# Substitutions in a nanobody against a DnaJ domain-containing protein

The target is a DnaJ domain-containing protein from Eubacteriales.

Target sequence: MAERKQYASLEFYEKKLGKVMERLGIEPEQYDWDCNRTGCWVQFHYKGSLYRFEHSVQNAQARGHNLSYGSDAFAQVVLALEDLARLVDRGIYDLQNWIAGMKSLPPAQSLPDFCAILGLDHLPQSEEEIKKAFREMAMVNHPDKGGSDVFMRALLAAKQEAEEWLRQRQ

Starting nanobody, numbered sequentially rather than by an antibody scheme: QVQLQESGGGLVQAGGSLRLSCAASGTIFRVFYMGWYRQAPGKEREFVATISRSGRTLYADSVKGRFTISRDNAKNTVYLQMNSLKPEDTAVYYCAVLIRRGGFRVYWGQGTQVTVSS

All structures and binding outcomes here are computational predictions, and none has been measured.

## 1. Ile28Thr and Phe104Leu

What happens when the nanobody takes Ile28Thr in CDR1 and Phe104Leu in CDR3?

Predicted affinity holds steady, so the starting design remains the current lead. Threonine loses the contact that Ile28 makes with the target's Gln30. Phe104 lies against target Ala116, Ile117 and Phe151, and leucine still reaches Ile117 and Phe151, which may preserve enough of this hydrophobic contact.

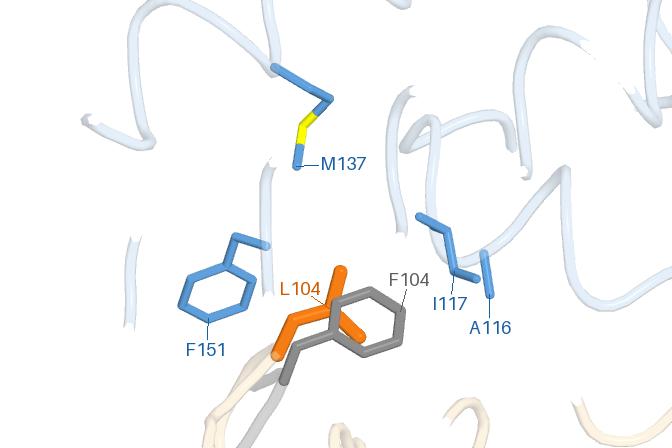
Phe104Leu near target Ala116, Ile117 and Phe151, with the old side chain gray, the new one orange and target residues blue. Only one of the repeated predictions is pictured each time, with dashes for its possible hydrogen bonds; the text follows the consensus of the predictions, so the two can differ.

## 2. Arg56Gly and Leu58Val

How does a candidate with Arg56Gly and Leu58Val, both in CDR2, compare?

It comes out level in the prediction, and the current lead stays. Glycine gives up Arg56's salt bridges to target Glu161 and Glu164, and valine loses Leu58's faint contact with target Arg153. The binder's Ser52 gains a hydrogen bond to Glu161, which may offset part of the loss.

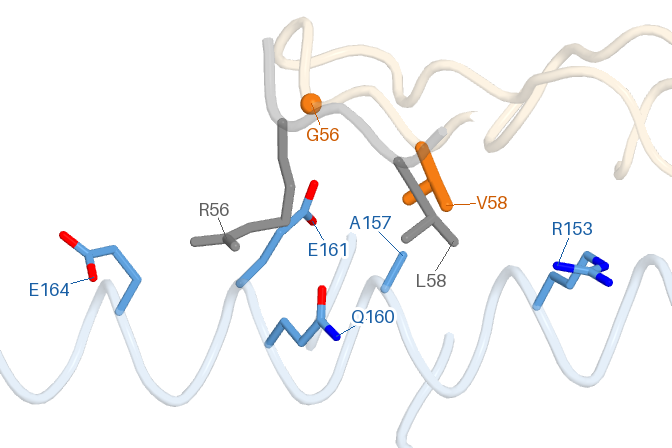
Arg56Gly and Leu58Val beside target Arg153, Glu161 and Glu164.

## 3. Phe29His

What does Phe29His in CDR1 do to predicted binding?

It has little effect and is not kept. Histidine rests against target Asp32 as phenylalanine does, so this contact does not seem to need a hydrophobic ring. Elsewhere, the salt bridge from binder Arg56 to target Glu161 disappears at no evident cost.

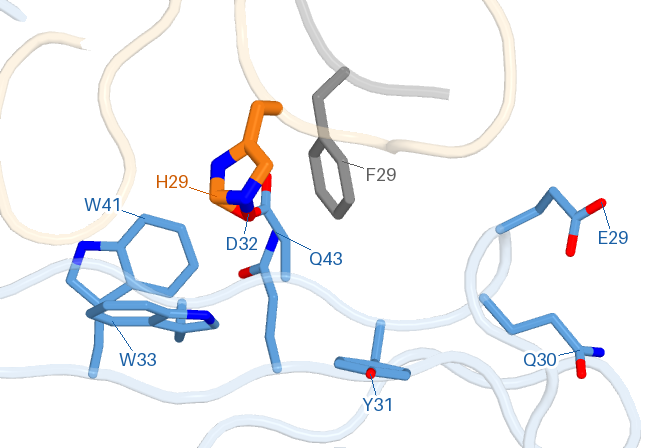
Phe29His with target Asp32 and its neighbors Gln30, Tyr31 and Trp33.

## 4. Phe32Tyr

Phe32Tyr adds a hydroxyl to a CDR1 ring. What follows?

The substitution is computed to be neutral, leaving the current lead in place. Either ring sits against target Asp113, Ala116 and Ile117. The hydroxyl appears to fit, but it finds no hydrogen-bond partner on the target.

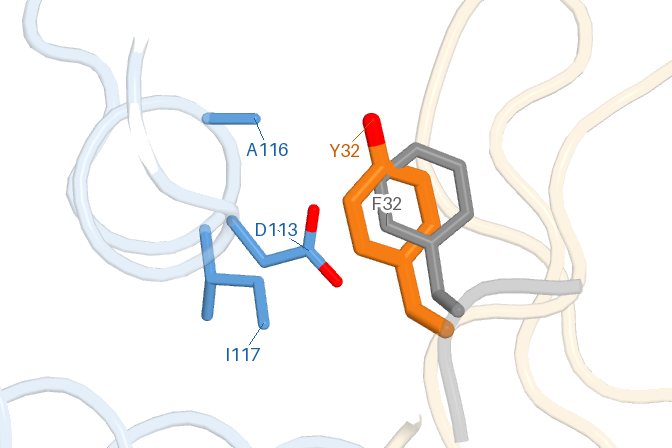
Phe32Tyr against target Asp113, Ala116 and Ile117.

## 5. Arg101Asn and Phe104Val

How do Arg101Asn and Phe104Val fare together in CDR3?

Predicted affinity falls, and the pair is dropped. Asparagine loses Arg101's glancing contacts with target Asp32 and Trp33. Valine at 104 still meets target Phe151 but no longer reaches Ala116 or Ile117. Since leucine keeps Ile117 in candidate 1 without penalty, valine may be too short to span this patch, although neither substitution is tested alone.

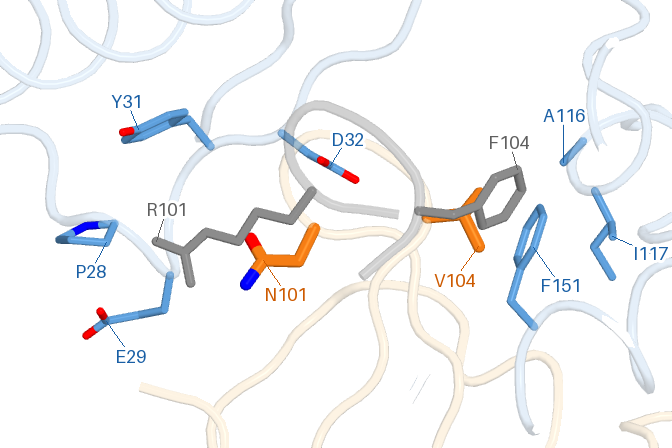
Phe104Val and Arg101Asn with target Asp32, Ala116, Ile117 and Phe151.

## 6. Arg100Leu and Arg101Tyr

What comes of replacing adjacent CDR3 arginines through Arg100Leu and Arg101Tyr?

The candidate ties with the current lead in the prediction and does not replace it. Arg100's salt bridge to target Asp34 is gone, leucine only grazes target Ala116, and Tyr101 makes no lasting contact. Binder Phe29 also leaves target Asp32, and binder Arg56 loses its bridge to target Glu161. The contacts do not explain why these losses cost so little.

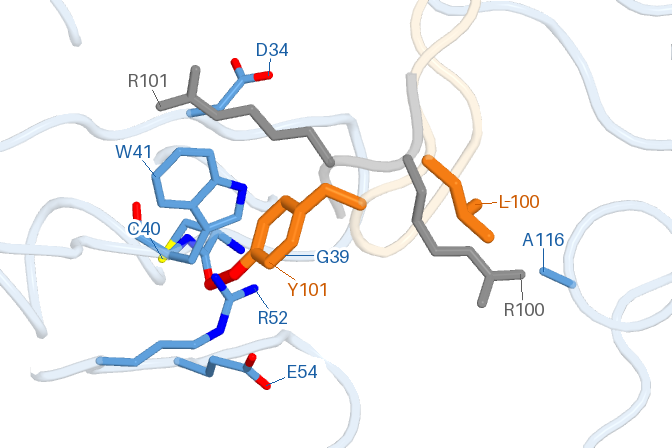
Arg100Leu and Arg101Tyr near target Asp34, Trp41 and Ala116, with the old binder overlaid on the new pose.

## 7. Gly26Ala

Does Gly26Ala in CDR1 move the prediction?

Predicted affinity is essentially unchanged, so glycine stays. Both residues merely brush target Glu29, suggesting a peripheral position where an added methyl group has little to do. The bridge between binder Arg56 and target Glu161 is again lost.

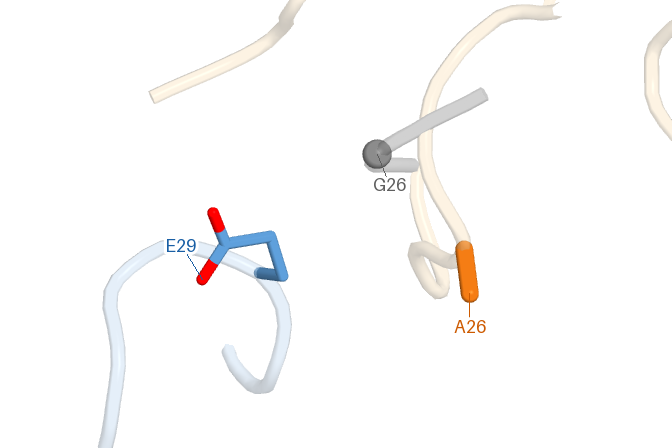
Gly26Ala beside target Glu29.

## 8. Ser52Thr

What is the effect of Ser52Thr in CDR2?

It is computed to make no real difference and is not carried forward. Ser52 has no consistent target contact in the current lead, whereas threonine forms a hydrogen bond to target Glu161. Such a bond may do little more than replace those both groups would otherwise make with water.

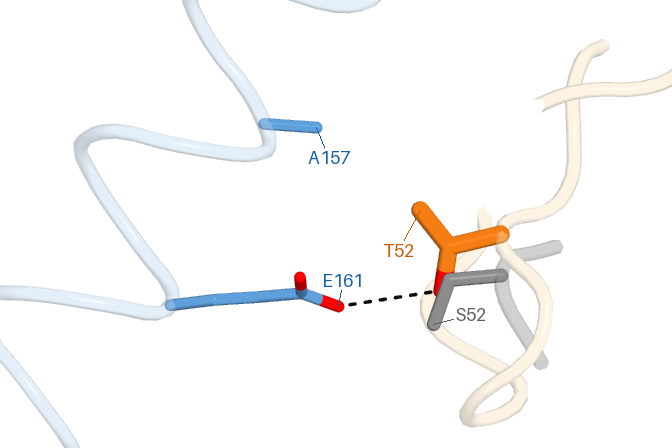
Ser52Thr near target Ala157 and Glu161.

## 9. Arg56Gly and Leu98Trp

Where does a candidate land with Arg56Gly in CDR2 and Leu98Trp in CDR3?

It comes out far behind in the prediction and is discarded. Leu98 contacts target Phe151, and tryptophan extends that to Ile117, Val150 and Ala154. Glycine again removes Arg56's salt bridges, while binder Tyr33 and Ser52 gain hydrogen bonds to target Glu161, and Tyr33 also bonds to the backbone of target Ala158.

Arg56Gly is tolerated in candidate 2, so suspicion falls on tryptophan, though it is not isolated here. Its bulk may crowd the interface even as it touches more of the target.

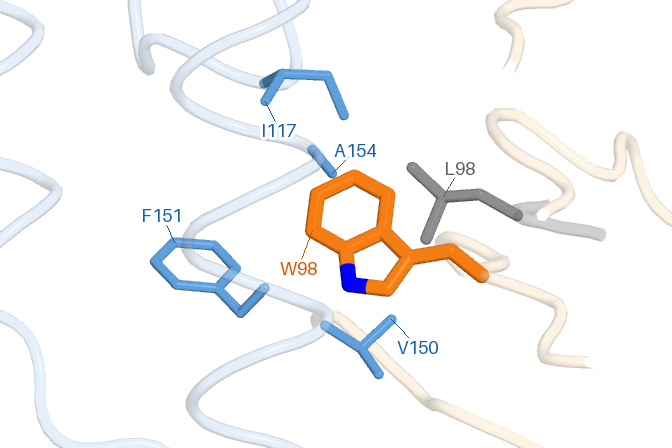
Leu98Trp among target Ile117, Val150, Phe151 and Ala154.

## 10. Phe29Trp

How does the larger CDR1 ring of Phe29Trp perform?

Predicted binding stays about the same, and the current lead stands. Tryptophan keeps the contact with target Asp32 and adds target Tyr31. The extra surface seems to count for little at this position.

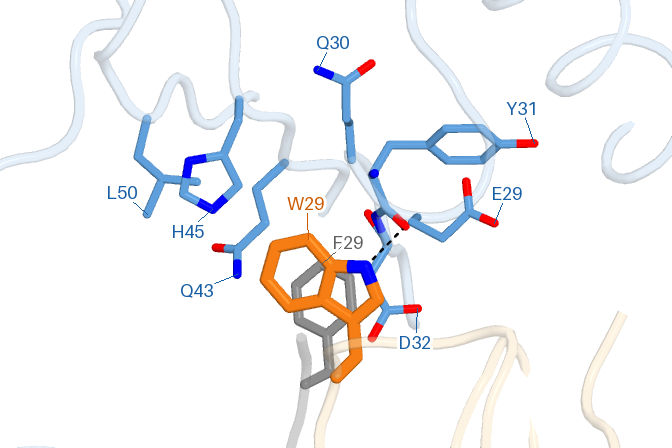
Phe29Trp beside target Gln30, Tyr31 and Asp32.

## 11. Arg101Lys

Arg101Lys exchanges one positive CDR3 residue for another. What is the result?

The exchange is computed to be neutral and is not adopted. Arginine skims target Asp32 and Trp33, while lysine skims target Glu14 and Trp33. Neither forms a salt bridge in these models, so there is probably little to gain or lose.

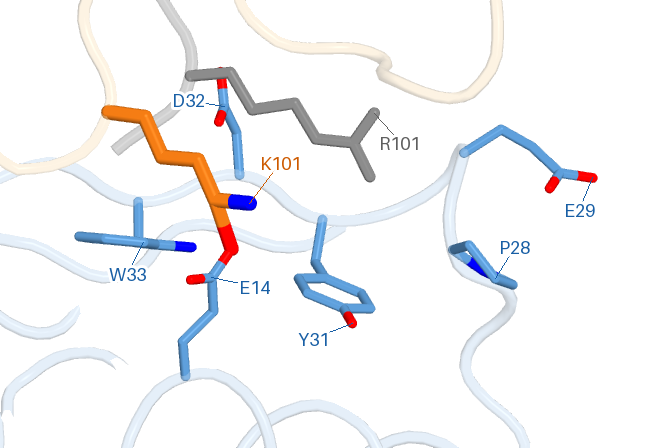
Arg101Lys near target Glu14, Asp32 and Trp33.

## 12. Phe29Arg

What happens when Phe29Arg places a positive charge in CDR1?

Predicted affinity neither rises nor falls appreciably, and phenylalanine stays. Arginine remains against target Asp32 and adds a salt bridge to it, whose benefit may be cancelled by the cost of stripping water from the charges. With histidine, tryptophan and arginine all level, position 29 looks permissive.

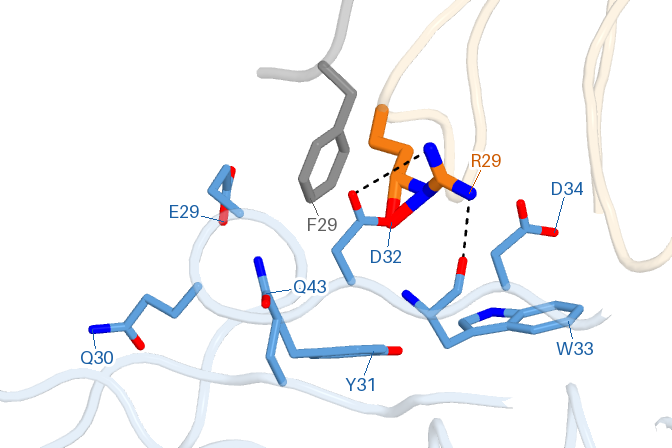
Phe29Arg with target Tyr31, Asp32, Trp33 and Asp34.

## 13. Val106Pro

How does the design respond to Val106Pro in CDR3?

It draws level in the prediction, so the current lead is retained. Valine contacts target Gly147 and Val150, and proline contacts Ser148 and Val150. Binder Leu98 gains contact with Val150, while binder Tyr37 and Trp108 no longer press against target Asp149 and Gly146, respectively. Binder Arg56's bridge to target Glu161 also goes. The rearrangement appears to roughly balance out.

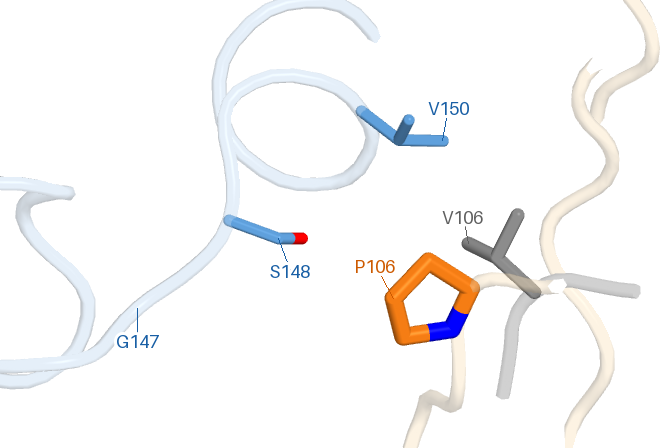
Val106Pro beside target Gly147, Ser148 and Val150.

## 14. Tyr33Phe and Arg56Leu

What do Tyr33Phe in CDR1 and Arg56Leu in CDR2 do together?

They are predicted to improve binding, and this candidate becomes the current lead. The ring at 33 keeps target Ala154 and Ala157 and trades Ile117 for Arg153. Leucine gives up the salt bridges to target Glu161 and Glu164 and lies along Ala157, Gln160 and Glu161. Binder Ser52 gains a hydrogen bond to Glu161.

The alanines and the carbon stems of their longer neighbors plausibly make this helical surface a good match for nonpolar side chains. Neither substitution can be given the credit alone.

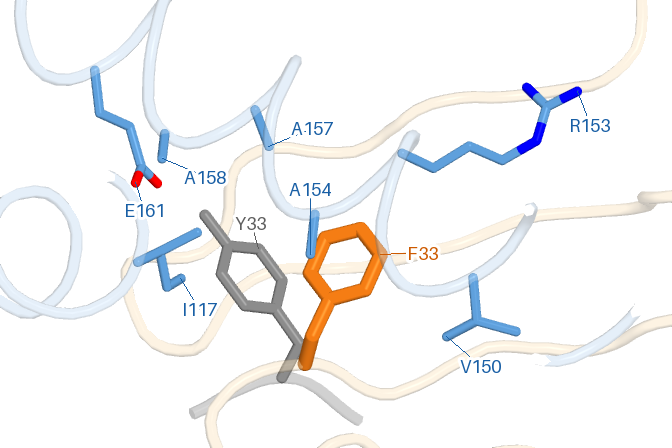
Tyr33Phe near target Ile117, Arg153, Ala154 and Ala157.

## 15. Leu58Asp

What does Leu58Asp in CDR2 do to the current lead?

Predicted affinity rises, and the substitution is carried forward with Tyr33Phe and Arg56Leu. Leucine hardly engages target Arg153, but aspartate forms a salt bridge with it. Charge pairing is the likely reason, consistent with the lack of gain when candidate 2 puts valine here. Elsewhere, target Asp144 switches its hydrogen bond from binder Trp108 to the backbone of binder Val106.

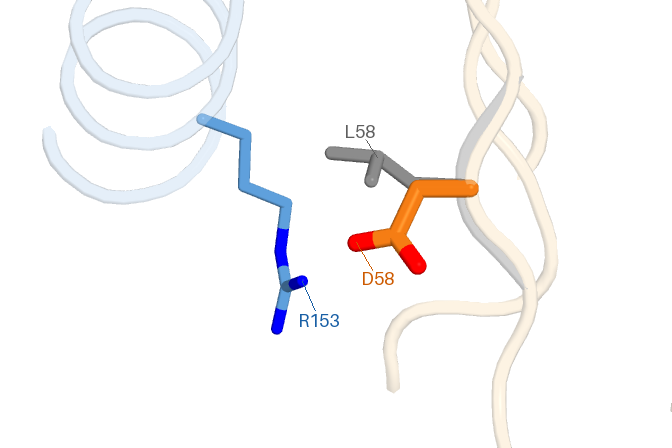
Leu58Asp and target Arg153, with the old binder overlaid on the new pose.

## 16. Thr27Met and Phe33Trp

How does a candidate with Thr27Met and Phe33Trp in CDR1 compare?

The pair is computed to be strongly unfavorable and is not kept. Methionine touches target Glu29, but Thr27's backbone hydrogen bond to target Tyr31 is lost. Tryptophan keeps target Ala154 and Ala157 while losing Arg153, and the bond from binder Val106 to target Asp144 disappears. The larger ring may fit poorly against the helix, but either substitution could be responsible.

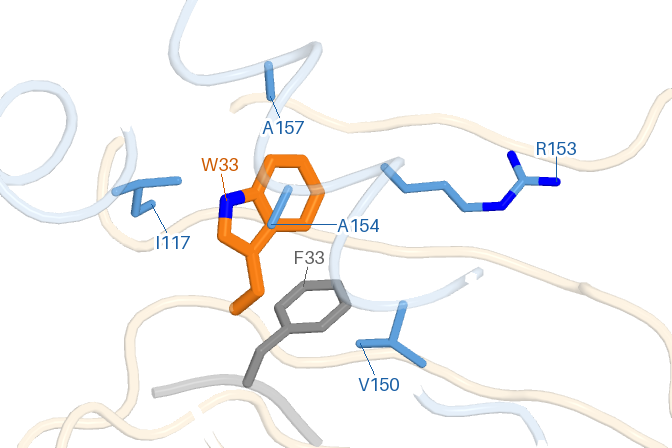
Phe33Trp near target Arg153, Ala154 and Ala157.

## 17. Arg105Pro

What follows from Arg105Pro in CDR3?

It is predicted to impair binding severely, so the current lead stays. Arg105 makes only marginal contact with target Asp144, and the variant cannot be placed reliably on the target, which leaves its contacts unknown. Proline restricts the backbone and lacks an amide hydrogen, so it may distort the loop carrying binder Phe104 and Val106. That explanation is tentative.

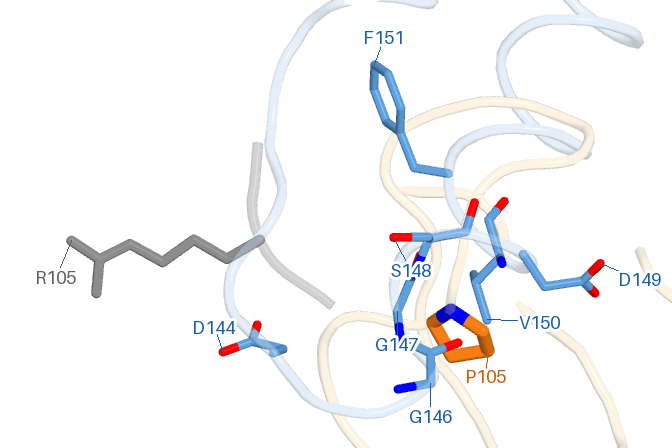
Arg105Pro near target Asp144, Gly147 and Phe151, with the variant overlaid on the earlier design's pose.

## 18. Leu98Phe

How does Leu98Phe in CDR3 fare?

The candidate comes out behind in the prediction, and leucine is retained. Phenylalanine keeps target Phe151 and adds Ile117 and Ala154, while binder Phe104 gains target Met137. The added contacts do not themselves explain the decline. Together with the tryptophan in candidate 9, the result suggests a space that suits leucine better than a bulky, rigid ring.

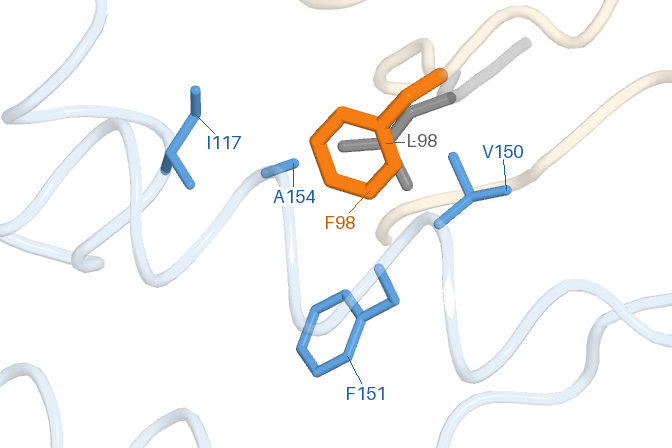
Leu98Phe among target Ile117, Val150, Phe151 and Ala154.

## What this target wants from a binder

The best design is candidate 15, which carries Tyr33Phe, Arg56Leu and Leu58Asp. It comes out far ahead of the starting nanobody in the prediction, with a confidently modelled interface.

Final sequence: QVQLQESGGGLVQAGGSLRLSCAASGTIFRVFFMGWYRQAPGKEREFVATISRSGLTDYADSVKGRFTISRDNAKNTVYLQMNSLKPEDTAVYYCAVLIRRGGFRVYWGQGTQVTVSS

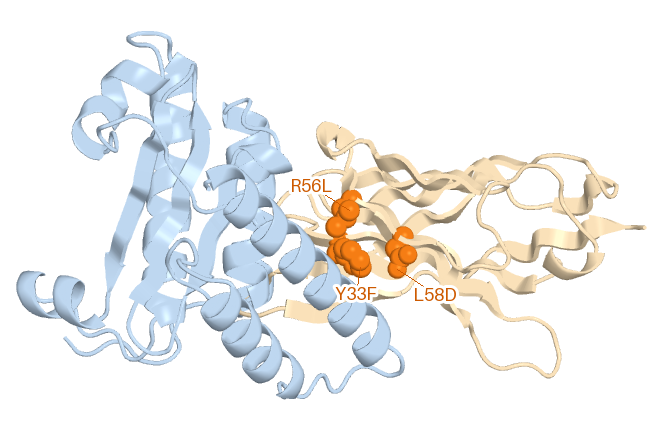
The final complex, with the target pale blue, the binder pale orange and the side chains that differ from the start as orange spheres.

The predictions favor nonpolar contact along the target helix from Arg153 to Glu161, supported by well-placed polar groups. The binder's Phe33 and Leu56, favored as a pair, cover the surface around target Ala157. Binder Asp58 supplies a negative partner for target Arg153, and binder Ser52 and Ser54 hydrogen-bond to target Glu161.

They also favor hydrophobic cover over target Ala116, Ile117, Val150 and Phe151. On the binder, that means an aromatic ring at 32, leucine at 98, phenylalanine or leucine at 104, and valine at 106, with framework Tyr37 and Trp108 alongside.

In the final model, binder Arg30, Arg53 and Arg100 pair with target Asp32, Asp113 and Asp34, respectively. Binder Arg101 bridges to target Glu11 and Glu14, and binder Ile28 rests on target Glu14, Leu17 and Tyr31. Several of these contacts differ from the start, so the earlier tolerance at binder positions 28, 29, 100, 101 and 106 may not carry over.

The predictions argue against aromatic bulk at binder position 98 and proline at 105. They also disfavor Arg101Asn with Phe104Val, and Thr27Met with Phe33Trp, though blame within each pair is unresolved. An added contact or salt bridge does not by itself guarantee higher predicted affinity.